# Recognition of ZapA by an antibody Fv

The target was the bacterial cell division protein ZapA: MNDKLNITIKVADLAPLGMSVPFEGEEDIRLAEYYVNRAWDKWMHSKPRDKESKDILGMVAIHFTKLYIQELRKNEKLDARLQEFEKQLDKLLLDIE

The starting binder paired a heavy (HC) and a light (LC) variable domain: VH: DVQLQESGPGLVKPSQSLSLTCTVTGYSIKDDDALNWIRQFPGNKLEWMGYIFLFDLTSYNPSLKSRISITRDTSKNQFFLQLNSVTTEDTATYYCAIGTSSIDYWGQGTLVTVSA VL: DIVLTQSPTIMSVSPGEKVTLTCSASSSVSTDKLYWYQQKPGSSPKVWIYSASNLASGVPARFSGSGSGTSYSLTISSMEAEDAASYFCLQAQQTPYTFGGGTKLELK

A model of the two together, with the target as the first chain:
């Protein structure tokens, strides 16, 4: 019955964000919070003087979205390879009398 | 010991292109460094020309319009300036610079004279 | 473009005197976007004061910076011979970044 947690995350210099997450999903949210803040902190120190926090957050969002798309494409290729392997395994099983 | 060194032709004819290289030693340029070009005219007026930043995002002074291009090659620890269609008004000392929130490194400058 | 005005172009000051250099902006500049550079003949500019009031590494404590909005100042509490140089303000509020015309500070 307690499948959800109410948590607060802090992203960059934004006001704290409250959310309700599945109990088994809290770790992923904490990792996302950590990596977003790590990239934001790094780039805030290296940014051109005219860039503000919101500009850097936009660049962080693009960066991680690009990484996510790359993983989707890799998983798409892996799924195709697994499907070919299952096809070959089915062929072996049909050859057994 | 971070050092920036500008190099390129010191004399360029009008209507030609000016090309300069900034070579960085004592520091490895990162993709997230802000890499600038600034020039100083006779009479000491300073003009920011532009920078290149993360994801090759560039920002150029509108006074230079489409004449300017800034590029980089981090594998060679270098970044570059190209200014097309120069006139005598482009005669200046050209500086490369790395601008960070904590440290501002400038090269020693190279004089480029535009003359017929 | 934000125009930065520094006047006069040349200022002569006796040793030990207090010096105040001014930088006036055509529109508001946030304090964290205002910088001062020192340049001696034959050398490139060096950042001297960043974010309006923070001294760069190695800058003597007799230097200070202040101001907000459209009016900024660099102050030397007691002029020394080594302080003779040209001083430029820079705004990084927006691109294009712009420099003031500079003030050449001379020892009288």
């Amino acid at each position: 019955m307690n499948d959800k947690l109410n948590i607060t995350i802090k992203v960059a210099d934004l006001a704290p964000l409250g959310m309700s997450v599945p109990f088994e999903g809290e770790e992923d949210i904490r990792l996302a919070e950590y990596y977003v803040n790590r990239a934001w902190d790094k780039w805030m120190h290296s940014k051109p003087r005219d860039k503000e926090s919101k500009d850097i957050l936009g660049m962080v969002a693009i960066h991680f979205t690009k990484l996510y798309i790359q993983e989707l494409r890799k998983n798409e290729k892996l799924d195709a390879r697994l499907q070919e392997f299952e096809k070959q395994l089915d062929k072996l099983l049909l050859d057994i009398e | 010991d971070v050092q920036l060194q500008e190099s390129g032709p010191g004399l360029v004819k009008p209507s030609q292109s000016l090309s300069l290289t900034c070579t960085v030693t004592g520091y490895s340029i990162k993709d997230d460094d802000a890499l600038n070009w600034i020039r100083q005219f006779p009479g000491n007026k300073l003009e920011w020309m532009g920078y290149i930043f993360l994801f090759d995002l560039t920002s150029y002074n509108p006074s230079l319009k489409s004449r300017i291009s800034i590029t980089r090659d981090t594998s060679k620890n270098q970044f570059f300036l190209q200014l097309n269609s120069v006139t005598t008004e482009d005669t200046a000392t050209y500086y490369c610079a790395i601008g960070t929130s904590s440290i501002d490194y400038w090269g020693q400058g190279t004089l480029v004279t535009v003359s017929a | 473009d934000i125009v930065l005005t520094q006047s006069p172009t040349i200022m002569s000051v006796s040793p030990g005197e207090k010096v105040t250099l001014t930088c006036s902006a055509s529109s508001s500049v946030s304090t964290d976007k205002l910088y001062w550079y020192q340049q001696k003949p034959g050398s490139s500019p060096k950042v001297w004061i960043y974010s309006a009031s923070n001294l760069a590494s190695g800058v003597p404590a007799r230097f200070s910076g202040s101001g907000s909005g459209t009016s900024y100042s660099l102050t030397i509490s007691s002029m020394e011979a080594e302080d003779a140089a040209s001083y430029f303000c820079l705004q990084a509020q927006q691109t294009p970044y712009t420099f003031g015309g500079g003030t050449k500070l001379e020892l009288k």

The site comprised the ZapA loop from Lys47 to Glu52 and the helical residues on either side, including Trp43, Ile56 and Met59. Binder residues are marked HC or LC and numbered sequentially along each chain; unmarked residues belong to ZapA. Every structure and every verdict on binding here came from computation, not experiment.

## Aromatic residues around the ZapA loop

The first design carried LC Y97T. The tyrosine had packed against Asp50 and hydrogen-bonded to its side chain and to the backbone of Arg49 and Asp50. The mutation was predicted to be very harmful relative to the parent, meaning the best design so far. No reliable bound structure emerged, probably because threonine was too short to reach the loop.

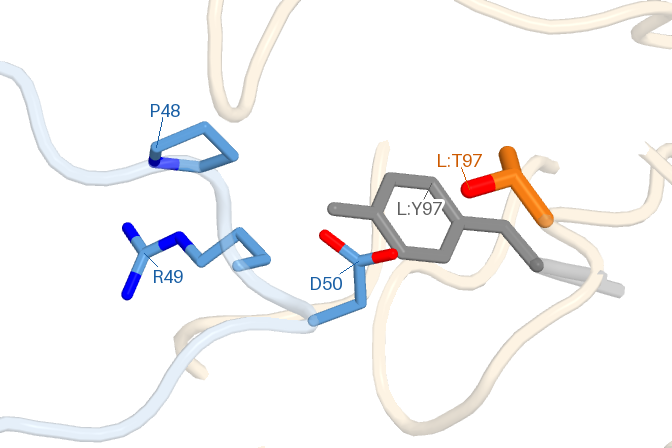
LC Y97T is shown with the old side chain gray, the new one orange, and ZapA Pro48, Arg49 and Asp50 blue. Here and below, any dashes link polar atoms that lie close in one sampled model; some don't hold up in repeat predictions, and the text doesn't count them.

HC F53G + LC K33R altered both chains. HC Phe53 had rested against Lys47, Pro48, Ile56 and Met59, while LC Lys33 had touched Arg49 and formed a salt bridge with Glu52. This design was a far poorer predicted binder and could not be placed with confidence. Loss of the ring was a plausible cause, although the two effects could not be separated.

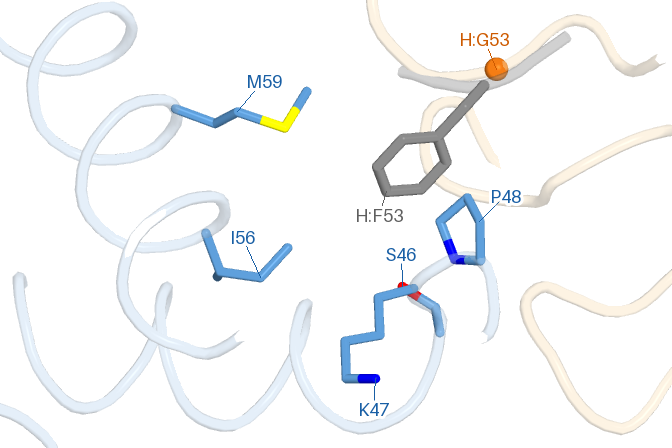
HC F53G, laid onto the parent's pose, is shown with ZapA Lys47, Pro48, Ile56 and Met59.

HC F53L changed only that phenylalanine, which had spanned the loop and the adjoining helix. It was computed to be strongly unfavorable, leaving no dependable complex. Hydrophobicity alone apparently could not replace a broad aromatic face.

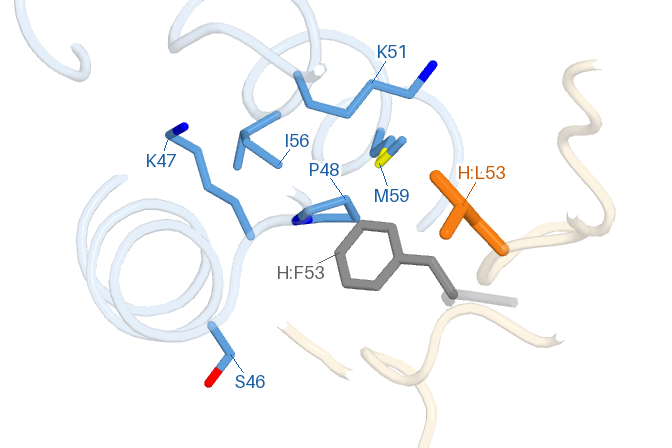
HC F53L appears among ZapA Lys47, Pro48, Lys51, Ile56 and Met59.

## Contacts near the helices and Pro48

HC L57M + HC S101K replaced a leucine that had grazed Lys51 and a serine that had brushed Met44 and His45. The pair was predicted to be harmless but no improvement, so the parent stayed. HC Met57 packed against Met59, HC Lys101 made a backbone hydrogen bond with Arg49, and HC Asp32 gained a bond to Ser46. LC Tyr37 lost its bond to Arg49, perhaps offsetting these gains.

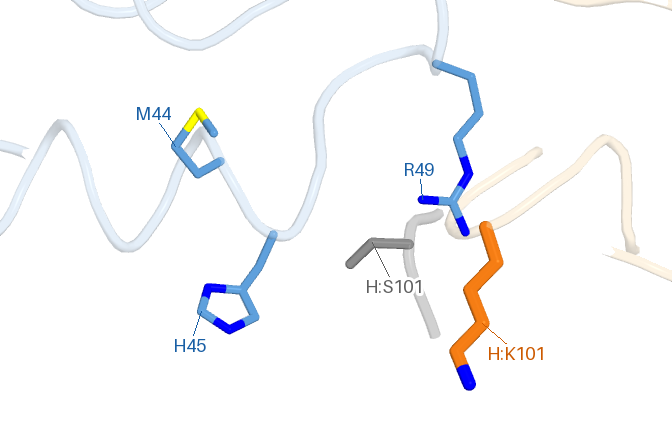
HC S101K is drawn with ZapA Met44, His45 and Arg49.

In HC F53T + LC A92M, the ring lying against Pro48 and its neighbors became threonine, and an alanine touching Arg49 became methionine. The combination was predicted to be severely damaging, with no credible binding mode. Given the leucine result, removing the ring may have sufficed; the methionine's effect remained unknown.

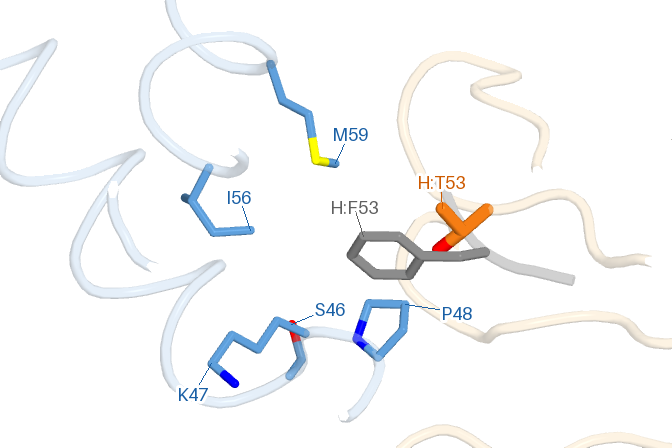
HC F53T is seen beside ZapA Lys47, Pro48, Ile56 and Met59.

HC A34T enlarged a CDR-H1 alanine that had packed against Pro48. It was predicted to be helpful, and this design became the parent. Threonine touched the same proline, so the contacts did not explain the gain, though a snugger fit was possible.

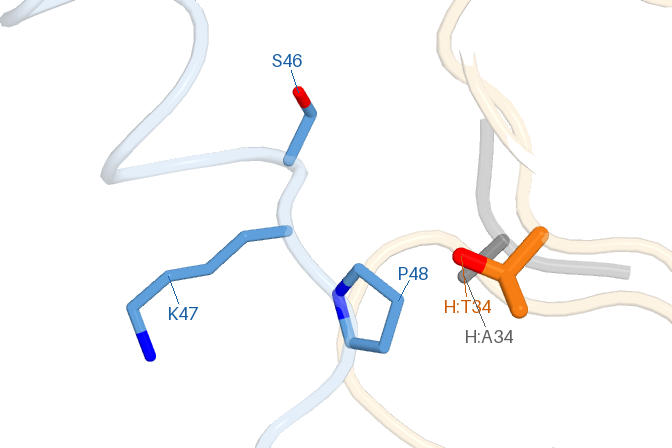
HC A34T is shown with ZapA Ser46, Lys47 and Pro48.

## Positions facing Asp50 and Pro48

LC Y97R placed a positive charge where tyrosine had packed against and hydrogen-bonded to Asp50. The result was a much poorer predicted binder, without a trustworthy pose. As with threonine, the likely problem was loss of a rigid ring holding a hydroxyl in place, which a complementary charge did not remedy.

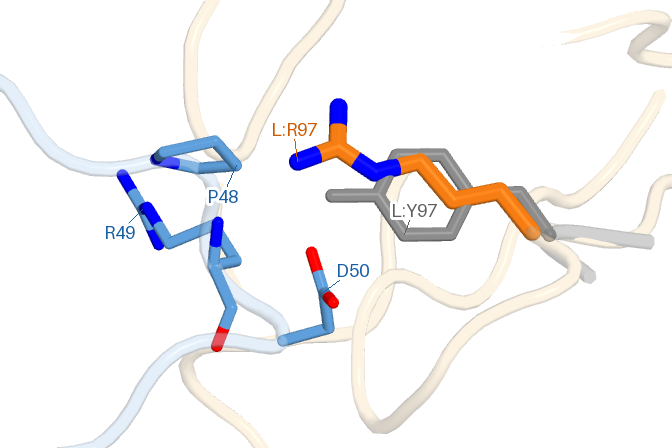
LC Y97R, laid onto the parent's pose, appears with ZapA Pro48, Arg49 and Asp50.

HC T34E exchanged the threonine on Pro48 for glutamate. This was computed to be highly unfavorable, and the bound arrangement became uncertain. A position that had accepted alanine and threonine probably could not bury a longer, charged side chain.

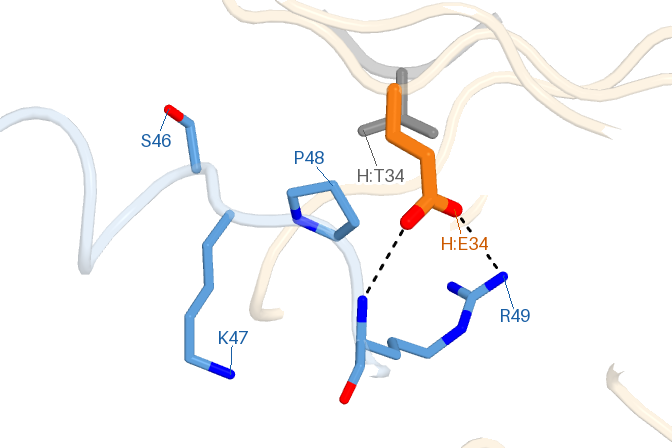
HC T34E is drawn beside ZapA Ser46 through Arg49.

## CDR-H3 and CDR-H1

HC G99L added a side chain where glycine had made no lasting contact with ZapA. It was predicted to be advantageous and was carried forward with HC A34T. Leucine packed against Arg49, HC Thr100 gained a hydrogen bond to the His45 backbone, and HC Ile103 gained a backbone bond with Arg49. Arginine's hydrocarbon stem offered a surface for nonpolar packing, which may also have settled CDR-H3 against the target.

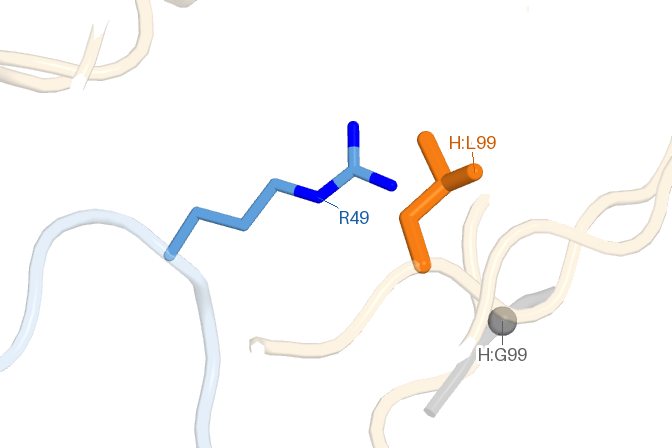
HC G99L is shown with ZapA Arg49.

HC T100I replaced the threonine that had bonded to the His45 backbone, touched Ser46 and made a backbone bond with Arg49. It was predicted to be tolerated, without benefit, and was not kept. Of those contacts, only the Arg49 bond survived. Elsewhere, HC Asp32 lost bonds to Trp43 and Ser46, and HC Ile103 lost its bond to Arg49. New contacts, from HC Asp32 to Lys42 and HC Asp33 to Ser46, may have compensated.

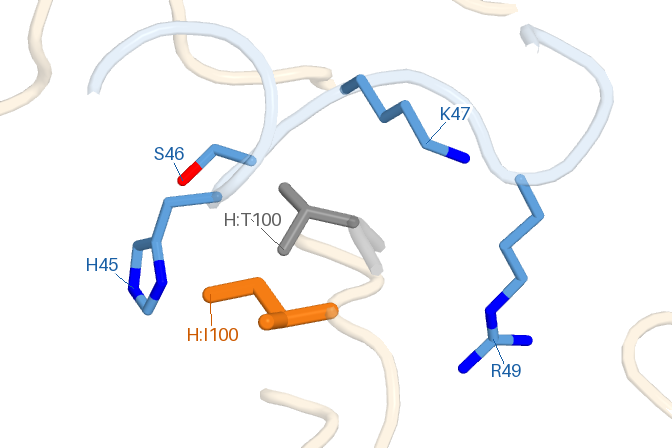
HC T100I appears with ZapA His45, Ser46, Lys47 and Arg49.

HC I103V shortened a residue whose contact had been a backbone hydrogen bond with Arg49. The computed effect was neutral, and the parent stood. Valine kept the bond, which presumably depended little on the side chain.

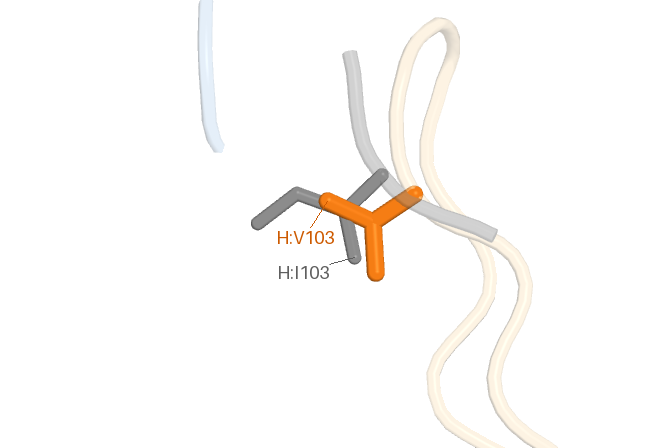
HC I103V is shown with no ZapA residue close enough to draw.

HC D32K reversed the charge of an aspartate that had formed a salt bridge with Lys42, packed against Trp43, and hydrogen-bonded with Trp43 and Ser46. The reversal was predicted to be harmless, though it was not adopted. Lysine packed against Lys42 and Trp43 and retained the backbone bond with Ser46, while HC Thr100 lost its bond to His45. The salt bridge seemed replaceable by packing.

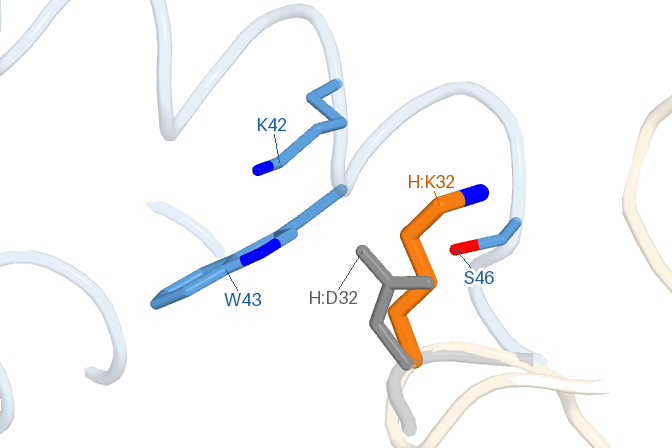
HC D32K is drawn with ZapA Lys42, Trp43 and Ser46.

HC D104I replaced another aspartate, this one paired with Arg49. The design was a poorer predicted binder than the parent. Isoleucine made no persistent contact, HC Thr100 let go of His45 and Ser46, and HC Asp32 lost its bond to Trp43, although LC Lys33 gained packing against Arg49. The carboxylate probably helped by balancing the charge of a closely surrounded arginine.

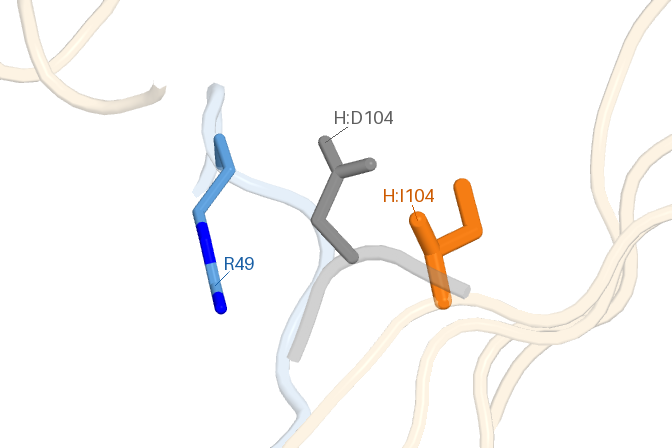
HC D104I is seen beside ZapA Arg49.

## Both sides of the loop from Lys47 to Lys51

HC F53W + HC S101P changed the phenylalanine lying against Lys47, Pro48, Ile56 and Met59, and a serine that by now touched Lys47 and hydrogen-bonded to it. The pair was computed to be favorable and entered the parent. Tryptophan kept Lys47, Pro48 and Ile56 and traded Met59 for Lys51, while proline packed against Lys47 without the hydrogen bonds. HC Asp32 gained contacts with Ser46, and LC Lys33 with Arg49. A wider ring or a stiffer CDR-H3 could have been responsible, but neither mutation was tested alone.

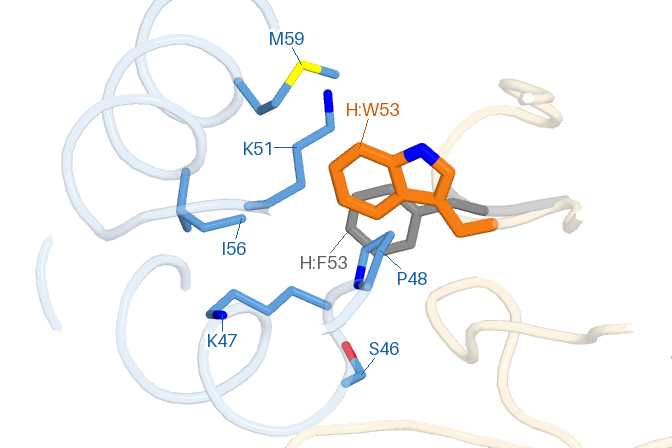
HC F53W appears among ZapA Lys47, Pro48, Lys51, Ile56 and Met59.

HC Y51H + HC S102D altered a tyrosine that had touched Pro48 and bonded to Asp50, and a serine in slight contact with His45. Together they were predicted to be tolerated, leaving the parent unchanged. Histidine kept only the Pro48 contact, aspartate packed against His45, and LC Lys33 lost its packing on Arg49. The gains and losses may have canceled.

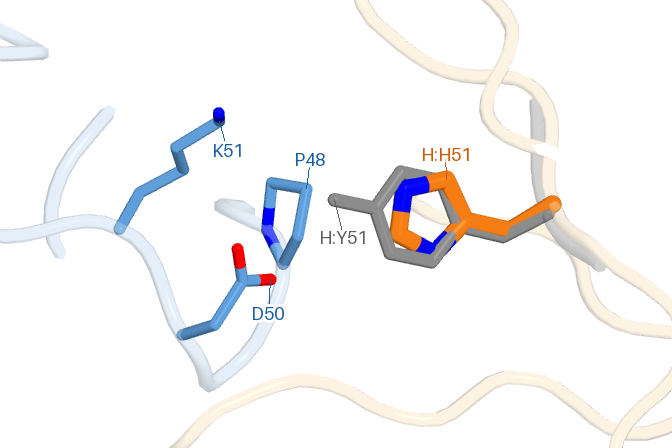
HC Y51H is shown with ZapA Pro48, Asp50 and Lys51.

LC L90A trimmed a leucine that had only skimmed Arg49. It was predicted to be neutral and was not retained. Alanine made no stable contact, suggesting that the original one had contributed little.

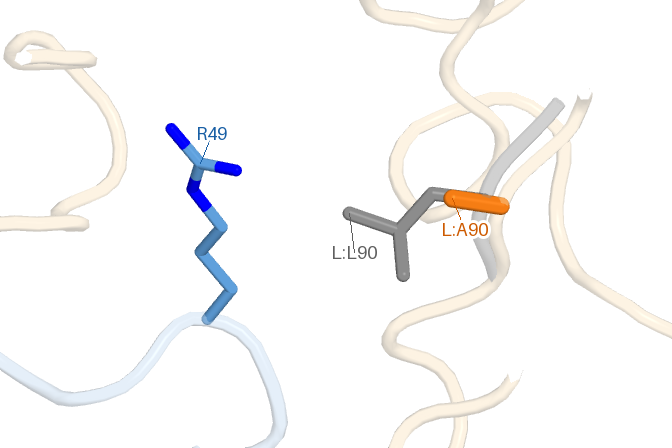
LC L90A is drawn with ZapA Arg49.

## The interface as a whole

The best design, HC A34T + HC F53W + HC G99L + HC S101P, had this sequence: VH: DVQLQESGPGLVKPSQSLSLTCTVTGYSIKDDDTLNWIRQFPGNKLEWMGYIWLFDLTSYNPSLKSRISITRDTSKNQFFLQLNSVTTEDTATYYCAILTPSIDYWGQGTLVTVSA VL: DIVLTQSPTIMSVSPGEKVTLTCSASSSVSTDKLYWYQQKPGSSPKVWIYSASNLASGVPARFSGSGSGTSYSLTISSMEAEDAASYFCLQAQQTPYTFGGGTKLELK

It was a far better predicted binder than the starting Fv, although its interface was modeled with only moderate confidence.

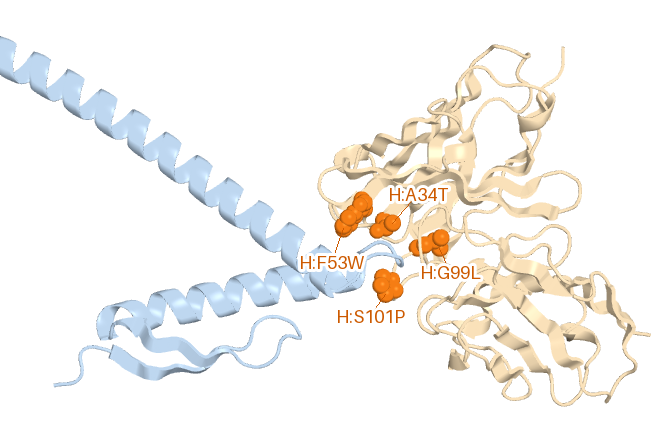
The final complex shows ZapA in pale blue and the binder in pale orange, with side chains that differ from the start as orange spheres.

The predictions favored a binder that enclosed ZapA Pro48, Arg49 and Asp50. They called for a large aromatic at HC 53, tyrosine at LC 97, and a compact residue at HC 34, where threonine did best. Arg49 was best served by nonpolar packing from HC Leu99 together with the negative charge of HC Asp104. HC Leu54 and HC Phe55 covered Trp43 and Met59 but were never varied.

HC 32, 100 and 103 and LC 90 each accepted a substitution, as did HC 51, 57, 101 and 102 in paired mutations. The changes to avoid, on these predictions, were removing the ring at HC 53 or LC 97, placing a long acidic side chain at HC 34, and depriving Arg49 of its salt bridge.